# Changing a nanobody against a four helix bundle protein

The target is a four helix bundle protein from Cyanophyceae.

Target sequence: MGGTPKTALPPQDRAASLTDQIRRSSRSVCANLAEAWRKRRYKAAFVAKLNDCEAEAAETQVWLTFAVKCQYLTVEEVRELYGNYNQILSGLVKMIINPDNWLLD

Starting nanobody, numbered sequentially: EVQLVESGGGLVQPGGSLTLSCAASGFTFDADDMAWYRQAPGKKRELVAGIFSFGLAFYMDSVKGRFTISRDNAKNSVYLQMNSLRAEDTAVYYCAADVKRSGRLKEYWGQGTLVTVSS

All structures and binding outcomes here are computed predictions, not measurements.

## Design 1

Changing binder Phe54 to Tyr, Asp98 to Glu, Lys100 to Tyr and Glu107 to Asp is expected to reduce affinity. Originally, Phe54 rests on target Gly91 and Met95, while the others meet target Arg40, Asn101 and Leu104, respectively. The variant cannot be placed reliably, so the cause is unclear. The starting nanobody remains the running best.

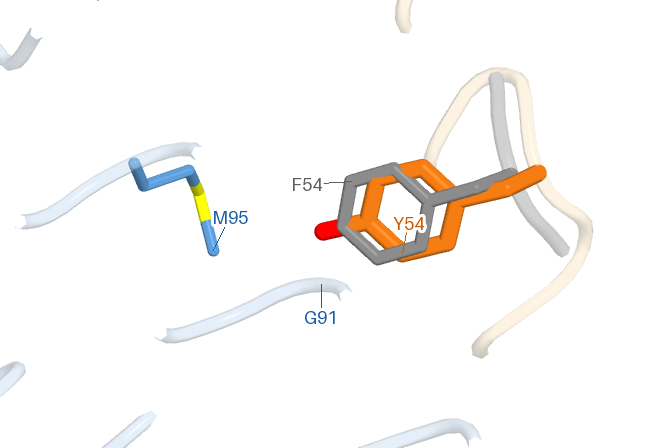
Phe54 to Tyr, overlaid on the earlier pose near target Gly91 and Met95, with the old side chain gray, the new orange and target residues blue. In every panel, a dashed line is a polar contact in that particular model; the text follows the consensus of the predictions, so the two can differ.

## Design 2

With Ala35 to Leu, Leu56 to Val, Phe58 to Glu and Glu107 to Val, the nanobody is predicted to bind worse. Phe58 had covered target Leu33, Ala34 and Trp37. No dependable pose emerges, but a carboxylate probably suits this nonpolar patch poorly.

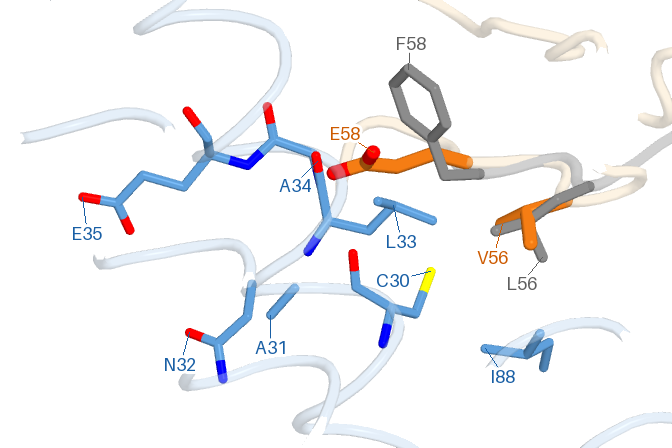
Leu56 to Val and Phe58 to Glu, overlaid on the earlier pose near target Leu33, Ala34 and Ile88.

## Design 3

Phe54 to Ile, in CDR2, is expected to enhance affinity greatly. Isoleucine keeps the contacts with target Gly91 and Met95 and adds target Trp102. Binder Ser53 gains a hydrogen bond to that tryptophan, Leu56 reaches target Leu92, and Asp33 forms a salt bridge with target Arg40, although Arg104 loses its bridge to target Asp105. The smaller, branched side chain may let the loop settle closer. This becomes the running best.

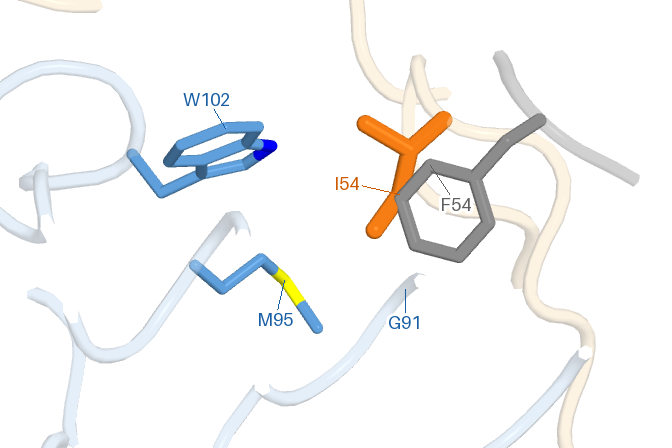
Phe54 to Ile beside target Gly91, Met95 and Trp102.

## Design 4

Together, Thr28 to Ser, Ser102 to Glu and Lys106 to Arg are expected to reduce affinity sharply. Binder positions 28 and 102 make no lasting contact before or after, and 106 loses only a faint touch on target Asp105. The contacts do not explain the drop.

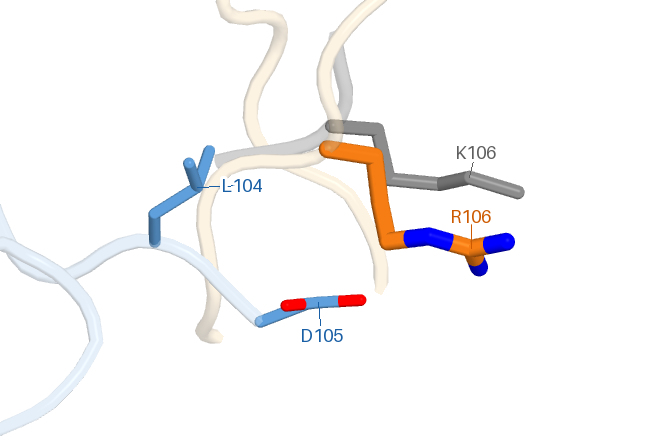
Lys106 to Arg near target Leu104 and Asp105.

## Design 5

A nanobody with Phe52 changed to Leu is predicted to bind far worse. Its ring had nestled against target Leu33, Trp37 and Met95. The new pose is uncertain, but hydrophobicity alone seems insufficient: this site may need a broad aromatic face.

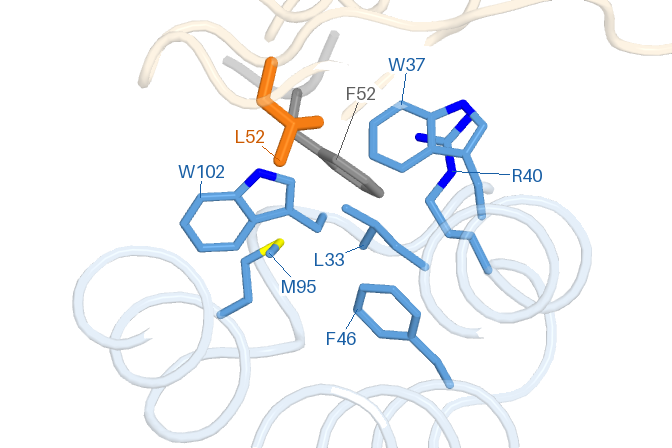
Phe52 to Leu among target Leu33, Trp37 and Met95.

## Design 6

Lys100 to Ser, in CDR3, is expected to reduce affinity greatly. Lysine donates a hydrogen bond to target Asn101, whereas serine makes no stable contact, probably because it is too short.

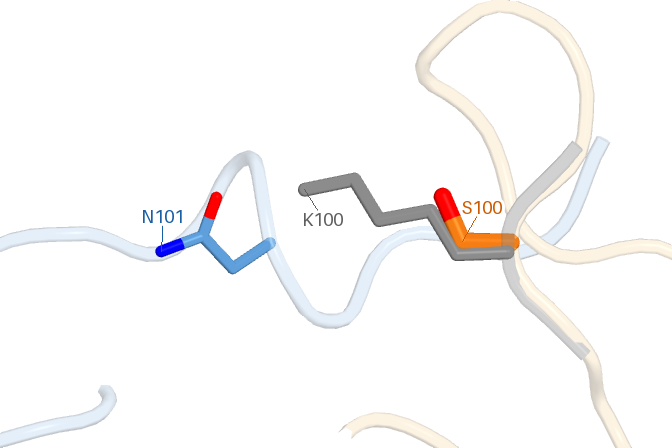
Lys100 to Ser near target Asn101.

## Design 7

After changing Asp98 to Lys, the nanobody is predicted to bind much worse. Aspartate had formed a salt bridge with target Arg40 and lain against target Leu104. The variant has no reliable pose, but repulsion between lysine and arginine is a plausible cause.

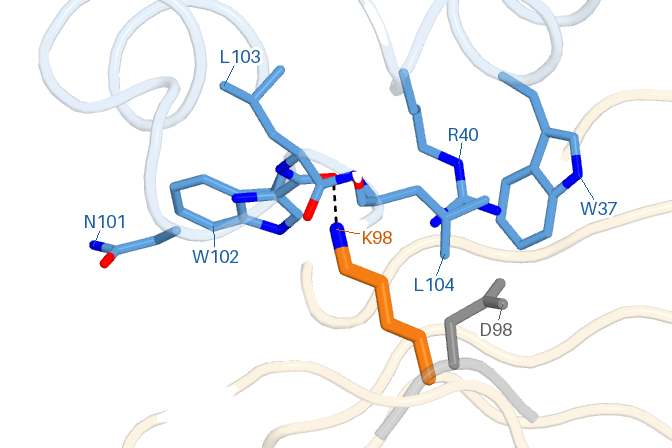
Asp98 to Lys near target Arg40 and Leu104.

## Design 8

Asp33 to Gly, Ala57 to Thr and Arg104 to Lys are jointly expected to enhance affinity. Lys104 restores a salt bridge to target Asp105, while position 57 still just grazes target Leu33. Gly33 gives up the bridge to target Arg40 and most contact with target Trp37, but binder Glu107 now pairs with that arginine.

Hydrogen bonds from binder Lys100 to target Asn101 and from binder Leu105 to target Leu103 also disappear. No single change can take the credit, and all three enter the running best.

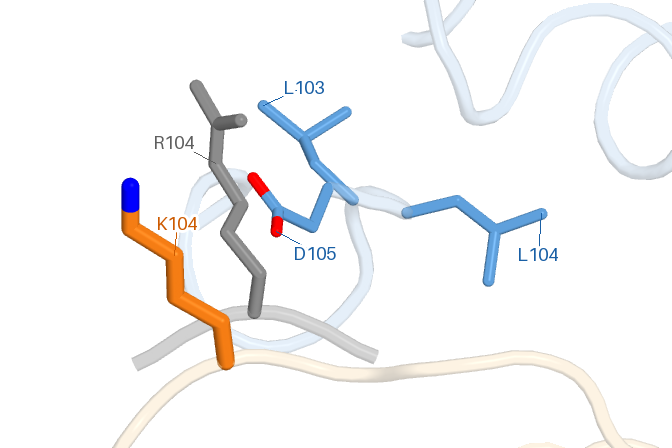
Arg104 to Lys beside target Leu103, Leu104 and Asp105.

## Design 9

With Ala31 to Thr, Lys100 to Arg and Lys106 to Arg, the nanobody is predicted to bind better. Arg100 hydrogen bonds to the backbone of target Asn101, and Arg106 turns a glancing contact with target Asp105 into a salt bridge. Binder position 31 stays out of contact. Arginine's longer reach may help, though none of these changes is tested alone. All are carried forward.

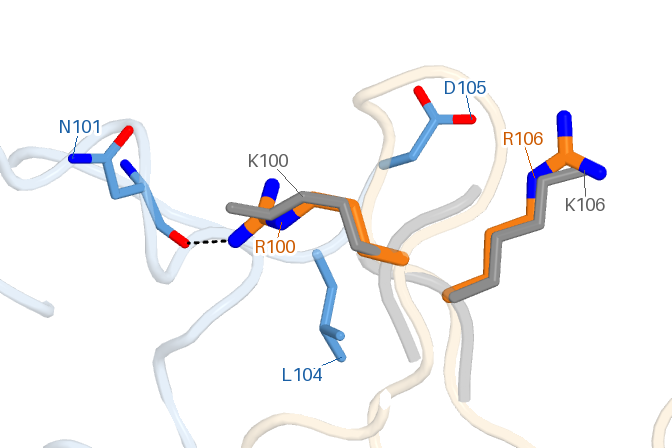
Lys100 to Arg and Lys106 to Arg near target Asn101 and Asp105.

## Design 10

Changing binder Ser53 to Asp is expected to reduce affinity. Serine only brushes target Trp102, while aspartate packs against it and accepts a hydrogen bond. These added contacts do not explain the loss, though stripping water from a charged group may cost more than they return.

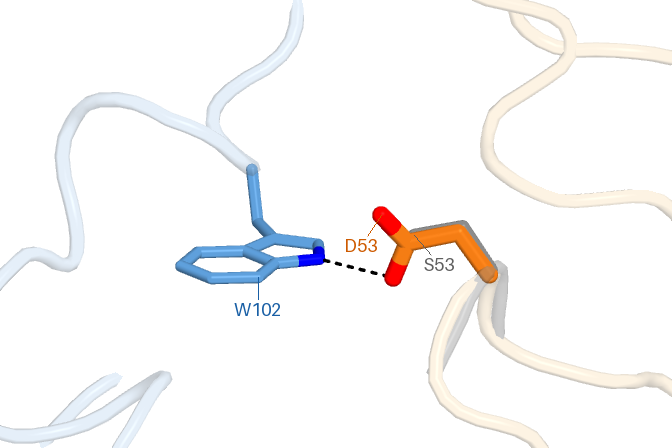
Ser53 to Asp beside target Trp102.

## Design 11

Leu56 to Trp, Phe58 to Met and Leu105 to Arg give a nanobody predicted to bind far worse. Leu56 had fitted among target Leu33, Ile88, Gly91 and Leu92, and Leu105 against target Trp102, Leu103 and Leu104. Added bulk and charge could disrupt these nonpolar sites, but the new arrangement is unresolved.

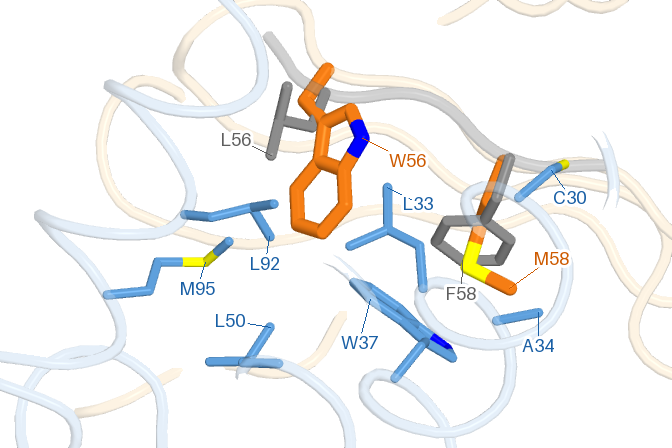
Leu56 to Trp and Phe58 to Met, overlaid on the earlier pose near target Leu33, Trp37 and Leu92.

## Design 12

Thr57 to Ala, Asp98 to Ser, Lys104 to Arg and Arg106 to Lys are expected to reduce affinity substantially. Ser98 offers target Arg40 a hydrogen bond in place of a salt bridge. The bridge to target Asp105 shifts from binder position 106 to 104, and binder Met60 gains contact with target Arg38. Losing the charge at 98 may outweigh that gain.

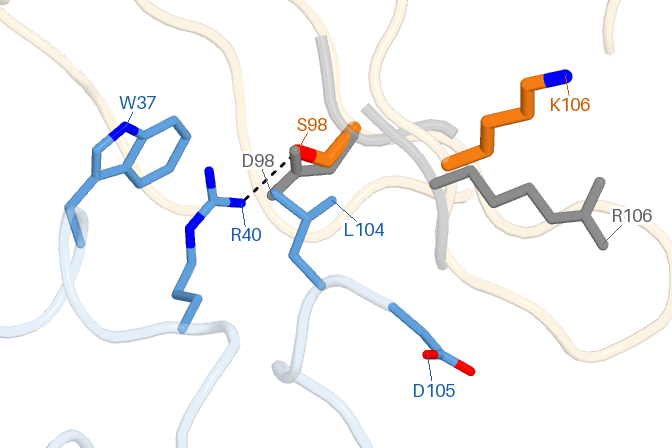
Asp98 to Ser and Arg106 to Lys near target Arg40 and Asp105.

## Design 13

The nanobody is predicted to bind much worse with Asp32 to Asn, Gly33 to Arg and Leu56 to Gly. Glycine removes the side chain that met target Leu33, Ile88, Gly91 and Leu92, and arginine might crowd target Trp37. Without a trustworthy pose, both explanations are tentative.

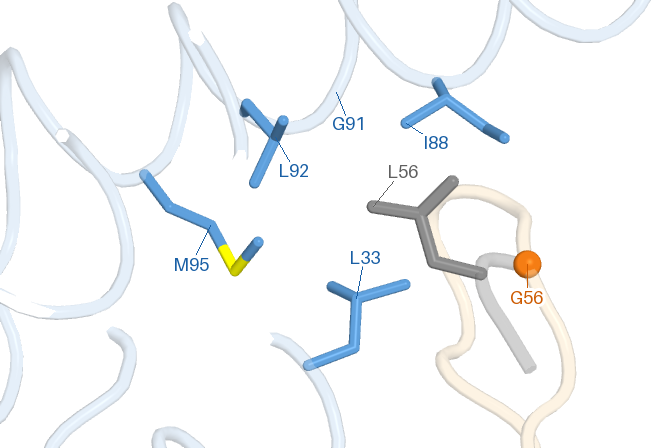
Leu56 to Gly near target Leu33, Ile88 and Leu92.

## Design 14

Changing Asp98 to Phe, Arg106 to Lys and Glu107 to Val is expected to reduce affinity greatly. Both binder acids had paired with target Arg40, and Arg106 with target Asp105. The new contacts are uncertain, but nonpolar replacements would probably leave target Arg40 without a countercharge.

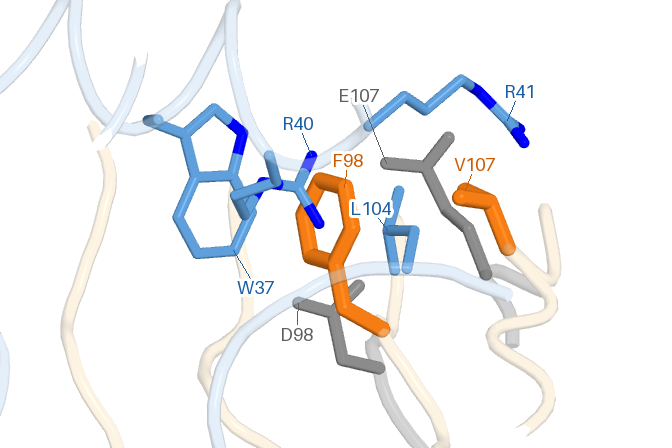
Asp98 to Phe and Glu107 to Val, overlaid on the earlier pose near target Arg40 and Leu104.

## Design 15

With Phe52 to Met, Tyr59 to Asp and Leu105 to Asp, the nanobody is predicted to bind far worse. It loses the ring beside target Trp37 and Phe46 and the leucine beside target Trp102; Tyr59 had only skimmed target Cys30. Lost hydrophobic packing is a likely cause, though no clear pose supports this.

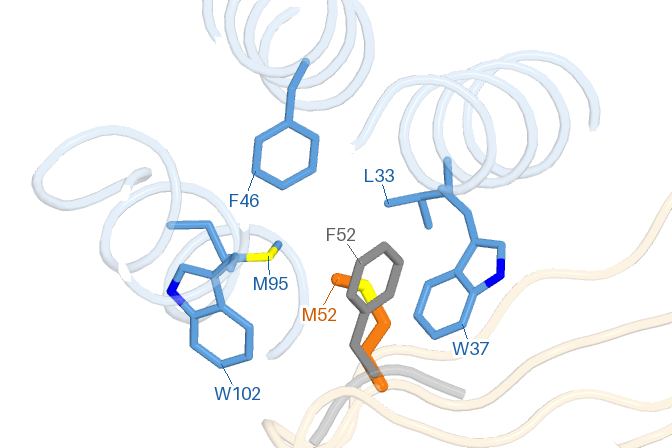
Phe52 to Met among target Leu33, Trp37, Phe46 and Met95.

## Design 16

On its own, Asp98 to Glu is expected to reduce affinity sharply. Glutamate keeps the bridge to target Arg40 and the contact with target Leu104, and adds target Trp37. However, binder Phe52 loses target Leu33, and binder Arg106 loses its bridge to target Asp105. The extra methylene may push neighboring contacts out of alignment.

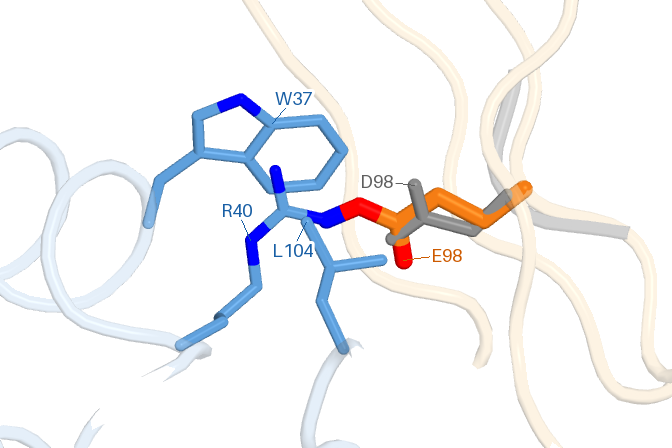
Asp98 to Glu beside target Trp37, Arg40 and Leu104.

## Design 17

Phe52 to Ile, Tyr59 to Ile, Lys104 to Tyr and Arg106 to Ile yield a nanobody predicted to bind much worse. It cannot be positioned with confidence. Removing the ring at 52 and the positive charges beside target Asp105 could both contribute.

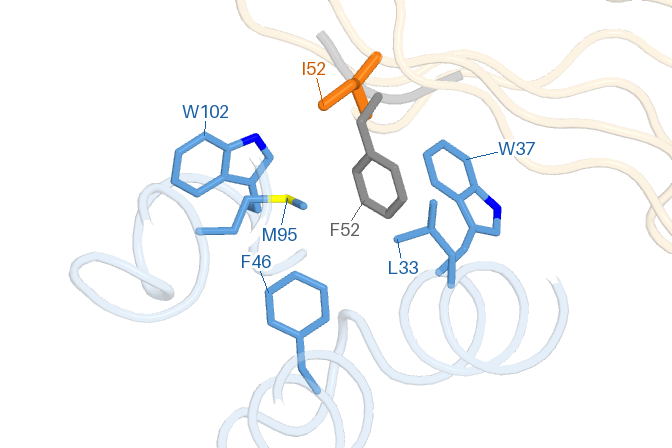
Phe52 to Ile, overlaid on the earlier pose near target Trp37, Phe46 and Met95.

## Design 18

Thr57 to Met, Phe58 to Trp and Asp98 to Trp are expected to reduce affinity greatly. Binder position 98 can no longer form a salt bridge with target Arg40, and a larger ring at 58 may fit poorly over target Ala34. The resulting geometry is uncertain.

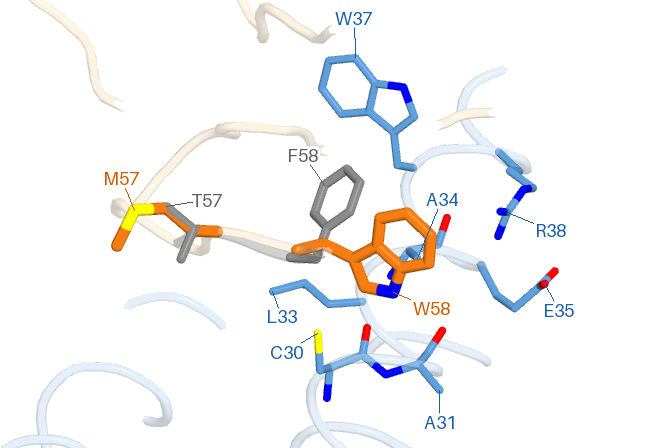
Thr57 to Met and Phe58 to Trp, overlaid on the earlier pose near target Leu33, Ala34 and Trp37.

## Design 19

With Phe29 to Val, Asp32 to Ser, Ser53 to Asp and Tyr59 to Phe, the nanobody is predicted to bind better. Asp53 hydrogen bonds to target Trp102, and Phe59 settles against target Cys30, while Val29 and Ser32 make no lasting contact. Binder Asp98 also reaches target Trp37, and Glu107 gains a salt bridge to target Arg41.

Ser53 to Asp was unfavorable alone, so context appears to matter; perhaps removing Asp32 makes another negative charge tolerable. All four changes are kept.

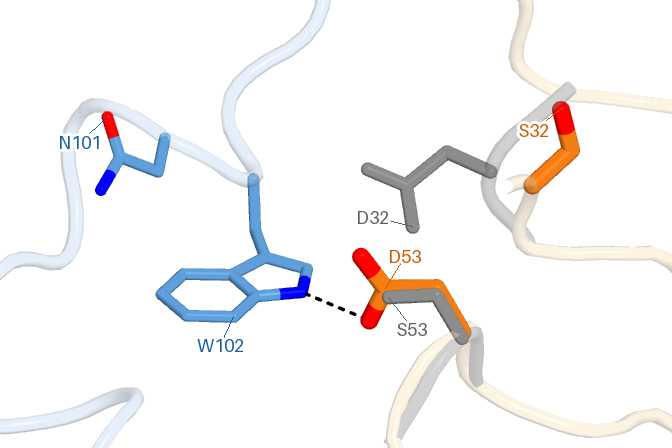
Ser53 to Asp and Asp32 to Ser near target Asn101 and Trp102.

## What this target wants from a binder

Design 19 is the overall best and is predicted to bind far better than the starting nanobody.

Final sequence: EVQLVESGGGLVQPGGSLTLSCAASGFTVDTSGMAWYRQAPGKKRELVAGIFDIGLTFFMDSVKGRFTISRDNAKNSVYLQMNSLRAEDTAVYYCAADVRRSGKLREYWGQGTLVTVSS

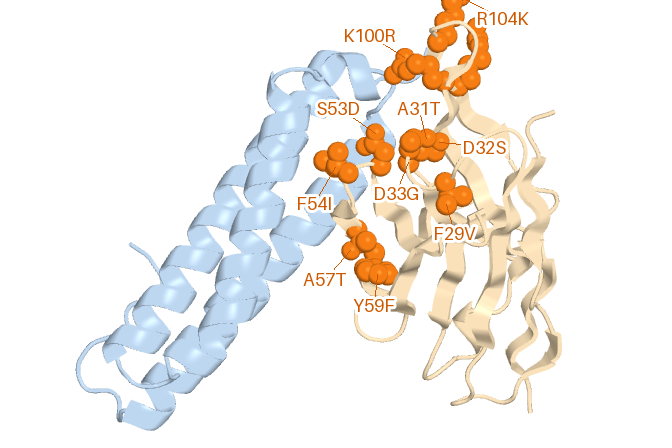
The final complex, with the target pale blue, the binder pale orange and side chains that differ from the start as orange spheres.

The predictions favor a hydrophobic CDR2 over target Leu33, Trp37 and Met95, with phenylalanine at binder positions 52 and 58, leucine at 56 and isoleucine at 54. Phe54 to Ile is the only gain traced to a single change.

In CDR3, they favor a short acid, Asp98, joining Glu107 at target Arg40. Binder Leu105 supplies nonpolar packing on target Trp102, while long basic side chains at 100, 104 and 106 meet target Asn101 and Asp105. Support for most of these comes from combined changes.

The predictions argue against replacing the ring at 52, altering the charge or length of Asp98, shortening position 100 to serine, or introducing Asp53 alone. Less directly, they discourage resizing Leu56 or placing charges at binder positions 58 and 105.